# Replacements in a minibinder against an asterid subtilisin inhibitor-like protein

The target is a subtilisin inhibitor-like protein from asterids.

Target sequence: MAEKNKEKELSEESPMEPLNIIGFPGHATGKTSWAEVVGLTAEEAERKIKEEMAGVQIQIVPQDAFVTMDYQSNRVRIFVDSSGKVTKPPRIG

Starting binder sequence: QSELKLIEEFYSNPDVFENYDKATPEQFELVLKELIEIEKKFPELKKIIKENIEYLYYELDEKVKKTGNKKYEKLKEIAYYYILAQ

All structures and binding outcomes described here are computed, and none has been measured.

## p.Ile7Met

Ile7, in helix 1 of the binder, rests against target Tyr71. As far as binding goes, p.Ile7Met is predicted to be beneficial, and this mutant becomes the working design. Met7 touches the same tyrosine, and its flexible, unbranched side chain may fit the ring more closely.

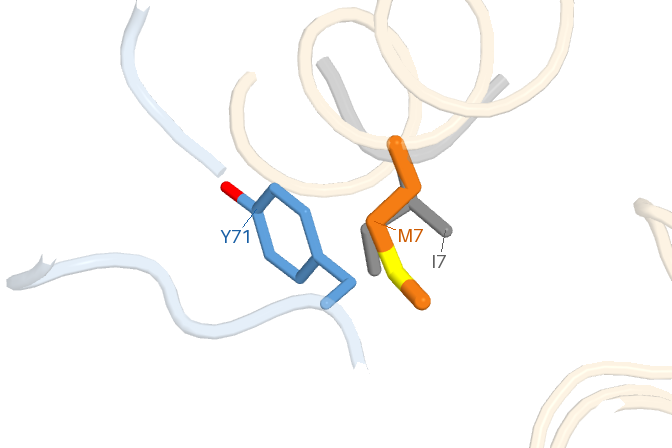
The p.Ile7Met site beside target Tyr71, with the old side chain in gray, the new one in orange and target residues in blue. Each close-up shows one of several predicted models, with close polar atoms joined by dashes; the description keeps to bonds found in a majority of the models.

## p.Phe10Thr and p.Glu34His

Binder Phe10, in helix 1, contacts target Met69, Tyr71 and Gly93. Binder Glu34, in helix 3, hydrogen-bonds to the target Met69 backbone and lies against the like-charged Asp70. If both replacements are made, the binder is expected to bind far worse than the working design. No reliable bound structure emerges. Losing the aromatic ring could leave a cavity, but the two effects cannot be separated.

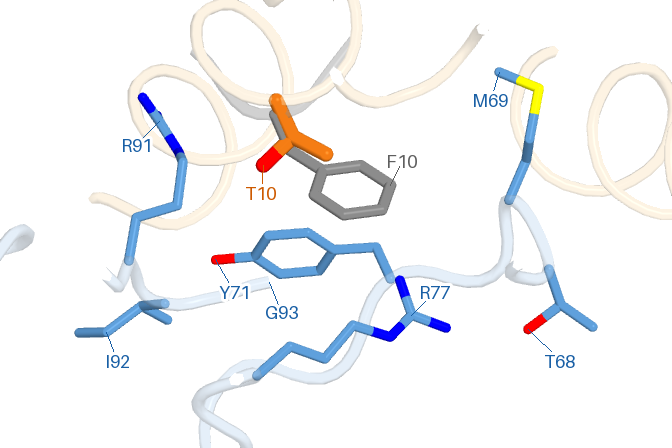
The p.Phe10Thr site among target residues including Met69, Tyr71 and Gly93.

## p.Glu8Arg and p.Asn19Gln

Binder Glu8, in helix 1, has no lasting target contact, while Asn19, in helix 2, hydrogen-bonds to the backbone of target Gln63 and Ala65. The mutant's predicted affinity is higher than that of the working design, and both replacements are kept.

Arg8 also lacks a steady partner. Gln19 retains the Ala65 bond, touches target Gln63, Asp64 and Phe79, and hydrogen-bonds to target Lys88, which loses its salt bridge to binder Glu18. Glutamine's longer reach may help, although its effect is not isolated.

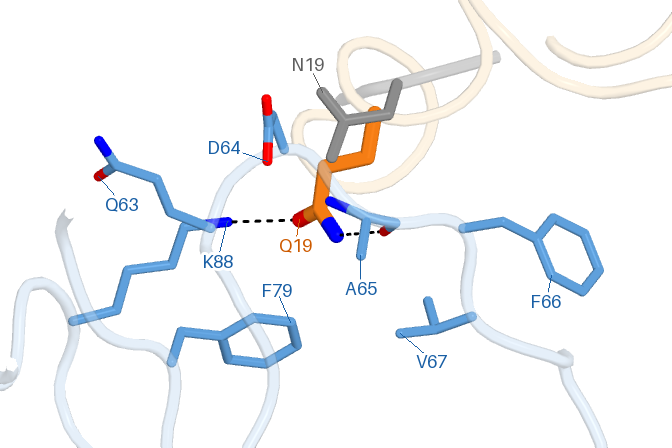
The p.Asn19Gln site with target Gln63, Ala65, Phe79 and Lys88.

## p.Glu34Gln

Binder Glu34 bonds to the target Met69 backbone, close to the negative charge of target Asp70. Owing to p.Glu34Gln, the modelled complex weakens, so glutamate stays. Gln34 preserves the bond and touches both residues, but binder Gln19 loses its bond to target Lys88. That distant loss may outweigh any relief of repulsion in this background.

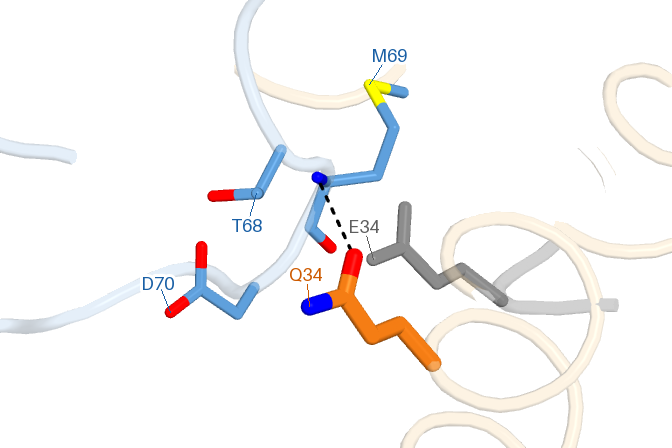
The p.Glu34Gln site with target Thr68, Met69 and Asp70.

## p.Glu3Val and p.Gln19His

Binder Glu3, in helix 1, touches target Tyr71, and binder Gln19 bonds to target Ala65 and Lys88. For binding, this pair is predicted to be strongly detrimental and is not kept. The mutant cannot be placed with confidence. A rigid histidine ring may fail to reproduce glutamine's bonds, though Val3 could also be responsible.

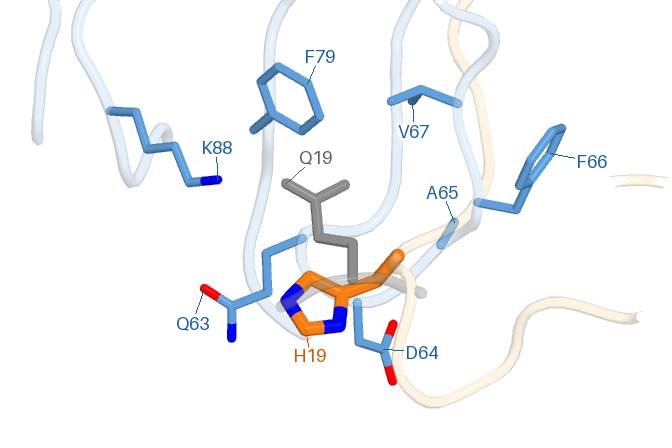
The p.Gln19His site, laid onto the earlier design's pose, with target Gln63, Ala65 and Lys88.

## p.Leu6Val and p.Leu35Phe

Binder Leu6, in helix 1, meets target Thr32 and Tyr71, and binder Leu35, in helix 3, meets target Met69. With both replacements, the binder is expected to bind better, and the mutant becomes the working design.

Val6 adds target Ile92 to its contacts, and Phe35 stays on Met69. Binder Asp15 now touches target Lys88, while binder Gln19 meets target Phe66 and moves its backbone bond from target Ala65 to Val67. Binder Phe10 and Gln19 lose contact with target Asp70 and Asp64, respectively. One smaller and one larger hydrophobic side chain may together let the binder settle differently.

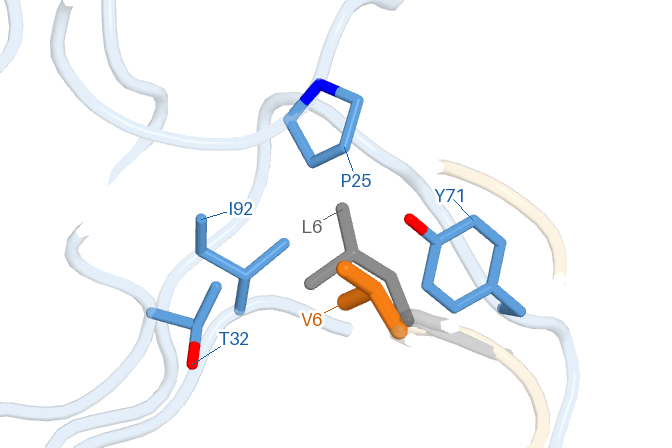
The p.Leu6Val site with target Pro25, Thr32, Tyr71 and Ile92.

## p.Asn13Asp

Binder Asn13, in the loop after helix 1, touches target Arg91. The mutant's computed affinity exceeds that of the working design, and the replacement is carried forward. Asp13 forms a salt bridge with target Lys88, as does binder Asp15. Pairing these acids with the positive lysine probably explains the gain.

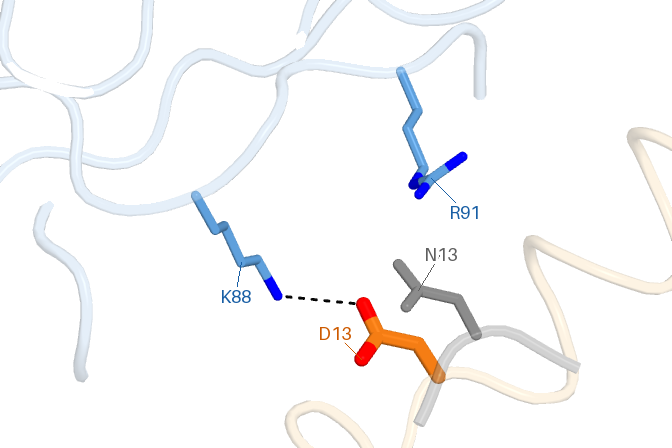
The p.Asn13Asp site with target Lys88 and Arg91.

## p.Leu30Ile and p.Glu34Gln

In binder helix 3, Leu30 grazes target Thr68, while Glu34 lies against target Thr68, Met69 and Asp70. With these replacements, the modelled complex holds about as before, and the working design is unchanged. Ile30 remains marginal, Gln34 keeps the Met69 backbone bond but leaves Thr68, and binder Val6 gains target Phe24. These small shifts appear to matter little overall.

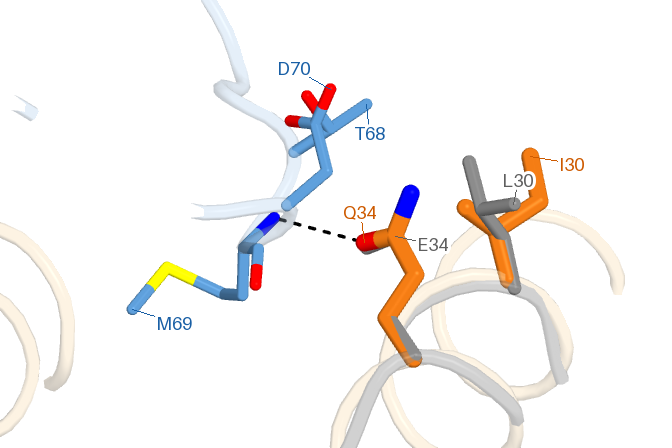
The p.Leu30Ile and p.Glu34Gln sites, with the old binder laid onto the new pose, beside target Thr68, Met69 and Asp70.

## p.Val16Phe and p.Glu34Gln

Binder Val16, in helix 2, touches target Met69, whose backbone bonds to binder Glu34. As far as binding goes, the pair is predicted to be detrimental and is dropped. Phe16 additionally reaches target Val67, and Gln34 keeps the backbone bond. Because Gln34 is tolerated in the preceding mutant, the bulky ring is the likelier cause.

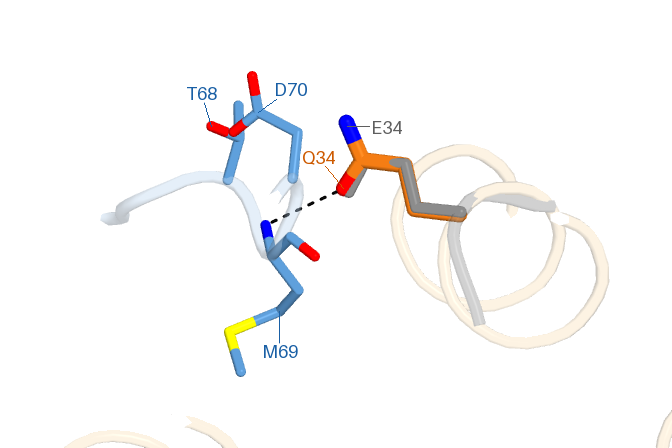
The p.Glu34Gln site, with the old binder laid onto the new pose, beside target Thr68, Met69 and Asp70.

## p.Val16Phe and p.Lys74Arg

Binder Val16 rests on target Met69, whereas binder Lys74, in helix 5, has no persistent target contact. If both are replaced, binding is expected to be worse, so neither change is kept. Phe16 again touches target Val67 and Met69, and Arg74 finds no partner. The repeated decline suggests that position 16 has limited room, although Phe16 is not tested alone.

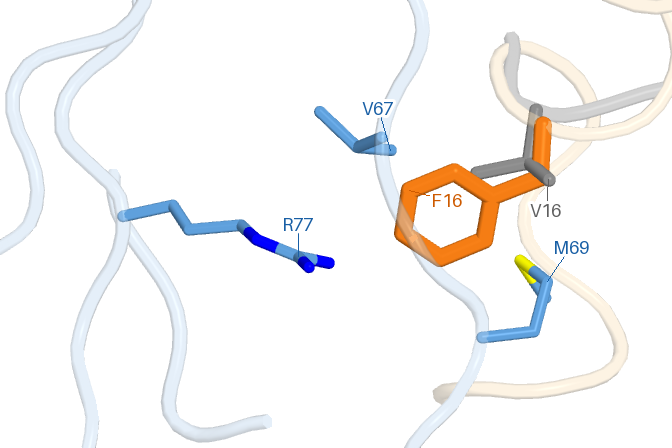
The p.Val16Phe site, with the old binder laid onto the new pose, beside target Val67, Met69 and Arg77.

## p.Glu34Gln in the Asp13 background

Binder Glu34 now spans target Thr68, Met69 and Asp70, in a working design that has acquired Val6, Asp13 and Phe35 since this replacement was first tried. The mutant's predicted affinity is about the same, and glutamate remains. Gln34 keeps the Met69 backbone bond and loses Thr68. Removing the charge again brings no gain, suggesting that repulsion from Asp70 costs little.

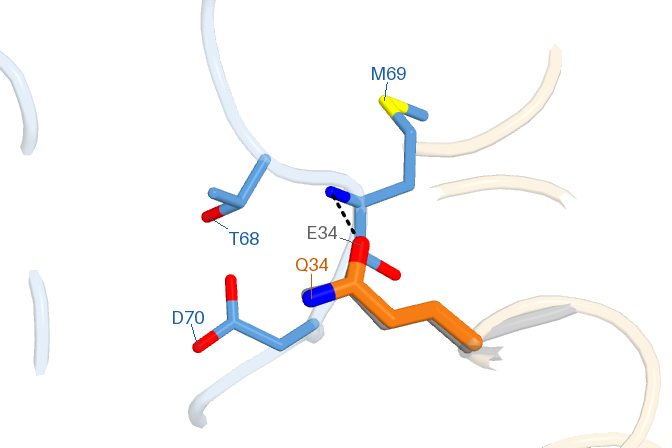
Target Thr68, Met69 and Asp70 around the p.Glu34Gln site.

## p.Ile38Thr

Binder Ile38, in helix 3, makes no consistent contact with the target. After p.Ile38Thr, the complex is predicted to be about as stable as before, and isoleucine is retained. Thr38 only brushes target Met69, probably too lightly to matter.

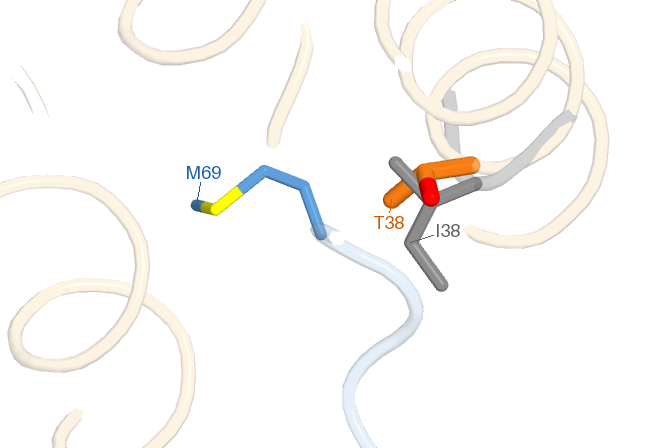
The p.Ile38Thr site, with the old binder laid onto the new pose, near target Met69.

## p.Lys46Arg

Binder Lys46, in helix 4, lies outside the interface. For binding, p.Lys46Arg is predicted to be neutral and is not adopted. Arg46 conserves the charge and gains no contact, which likely explains the indifference.

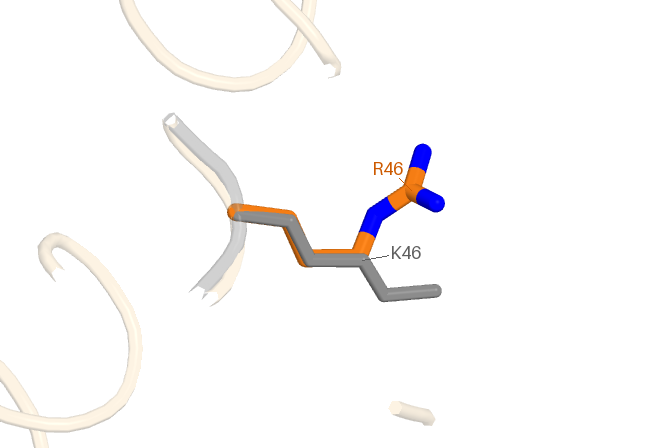
The p.Lys46Arg site, with the old binder laid onto the new pose and no target residue close enough to draw.

## p.Tyr11Val

Binder Tyr11, in helix 1, lies against target Met69 and Tyr71 and hydrogen-bonds to the Met69 backbone. If it becomes valine, the binder is expected to bind far worse, so tyrosine stays. No dependable pose is obtained. Valine is short and has no hydroxyl, so it probably sacrifices both the packing and the bond.

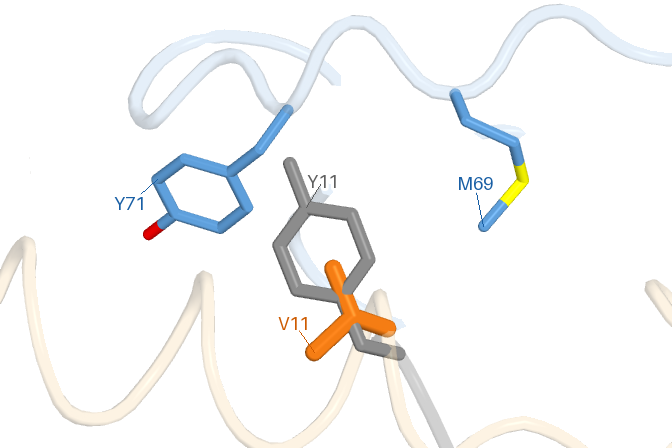
The p.Tyr11Val site, laid onto the earlier design's pose, with target Met69 and Tyr71.

## p.Asp13Ile

Binder Asp13 forms a salt bridge from its loop to target Lys88. The mutant's predicted affinity is far lower than that of the working design, and it is discarded. Its position on the target is uncertain. Isoleucine cannot pair with the lysine, and its branched shape may also disturb the loop.

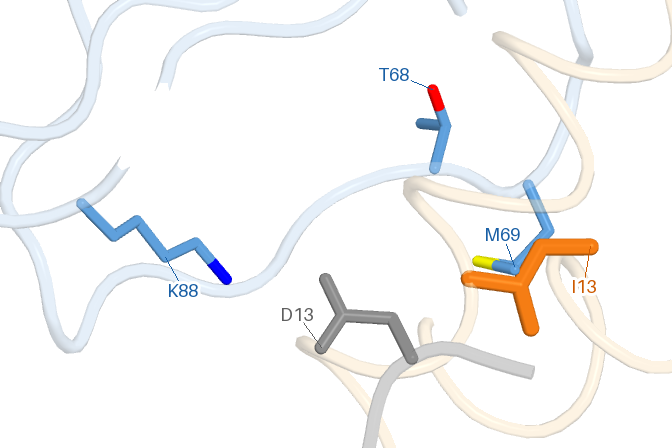
The p.Asp13Ile site, laid onto the earlier design's pose, with target Thr68, Met69 and Lys88.

## p.Glu34Gln and p.Tyr80Phe

Binder Glu34 contacts target Thr68 through Asp70, while binder Tyr80, in helix 5, has no steady target partner. With both replacements, the modelled complex stays about as strong, and neither is adopted. Gln34 still bonds to the target Met69 backbone and Phe80 remains unengaged, so the contacts that matter presumably survive.

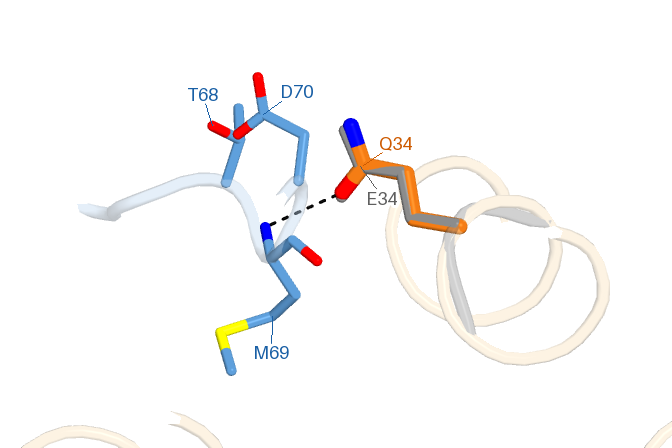
The p.Glu34Gln site alongside target Thr68, Met69 and Asp70.

## p.Phe10Tyr

Binder Phe10 sits among target Met69, Asp70, Tyr71 and Gly93. As far as binding goes, p.Phe10Tyr is predicted to be detrimental, and phenylalanine stays.

Tyr10 hydrogen-bonds to target Arg77 and the Asp70 backbone but leaves Met69. The salt bridge from binder Asp13 to target Lys88 disappears, as do the contacts of binder Val6 with target Ile92 and binder Glu34 with target Asp70. Accommodating the hydroxyl may shift the binder at a cost greater than the new bonds repay.

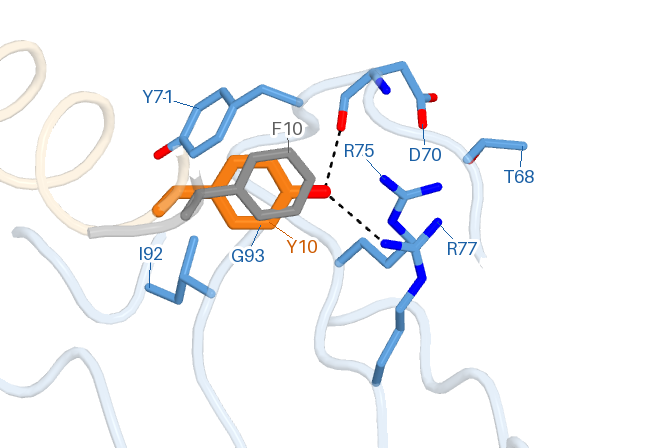
The p.Phe10Tyr site with target Asp70, Tyr71, Arg77 and Gly93.

## p.Asp13Glu and p.Glu34Trp

Binder Asp13 pairs with target Lys88, and binder Glu34 bonds to the target Met69 backbone. With both replacements, binding is expected to be far worse, and the working design stands. No trustworthy complex is obtained. The longer acid may misplace its charge, or tryptophan may crowd the target loop, but neither cause is isolated.

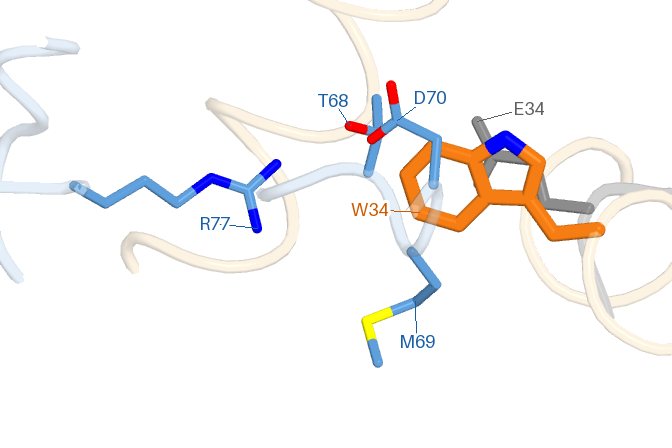
The p.Glu34Trp site, laid onto the earlier design's pose, with target Thr68, Met69, Asp70 and Arg77.

## p.Ile36Leu and p.Lys70Pro

Binder Ile36, in helix 3, and Lys70, in helix 5, both lack lasting target contacts. The mutant's computed affinity is about that of the working design, and it is not carried forward. Neither new residue engages the target. Proline can disrupt a helix, but any such effect apparently spares the interface.

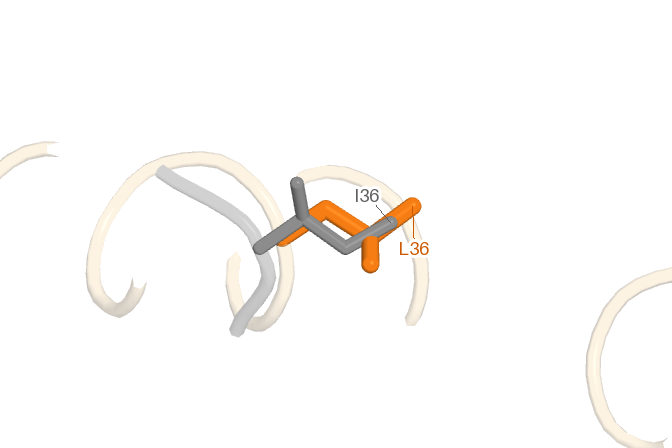
The p.Ile36Leu site, with no target residue near enough to draw.

## The final design and what the predictions favor

The best design carries p.Leu6Val, p.Ile7Met, p.Glu8Arg, p.Asn13Asp, p.Asn19Gln and p.Leu35Phe. It is predicted to bind far better than the starting binder, with a confidently modelled interface.

Final binder sequence: QSELKVMREFYSDPDVFEQYDKATPEQFELVLKEFIEIEKKFPELKKIIKENIEYLYYELDEKVKKTGNKKYEKLKEIAYYYILAQ

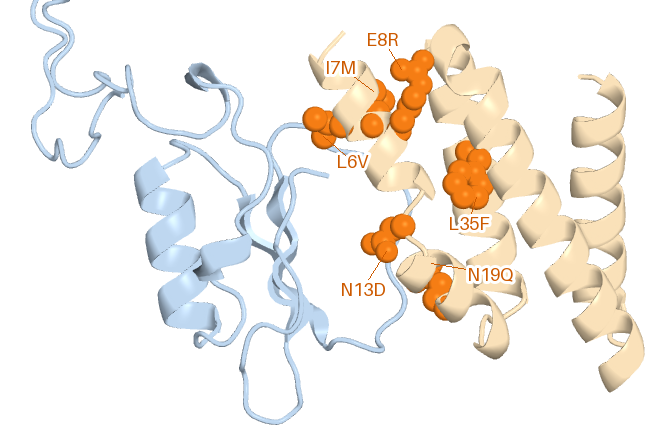
The whole final complex, with the target in pale blue, the binder in pale orange and side chains that differ from the start as orange spheres.

The predictions favor a close hydrophobic fit around target Met69 and Tyr71. Binder Phe10 and Tyr11 touch both, with Tyr11 also bonding to the backbone. Binder Val16, Val31 and Phe35 surround Met69, and binder Val6 and Met7 cover Tyr71, with methionine preferred to isoleucine at position 7. Target Phe66 is met by binder Gln19, Tyr20, Gln27 and Val31.

Among polar contacts, the predictions favor aspartate at binder position 13, joining Asp15 opposite target Lys88. Binder Gln19 bonds to the target Val67 backbone, and binder Glu34 to the target Met69 backbone. Glutamine at position 34 is at best equivalent.

The predictions disfavor a hydroxyl on binder Phe10, valine at position 11 and isoleucine at position 13. Evidence from paired replacements also cautions against threonine at 10, phenylalanine at 16, histidine at 19, and histidine or tryptophan at 34. Mutants altered only outside the interface bring no predicted gain, and new hydrogen bonds need not help when existing contacts are lost in making them.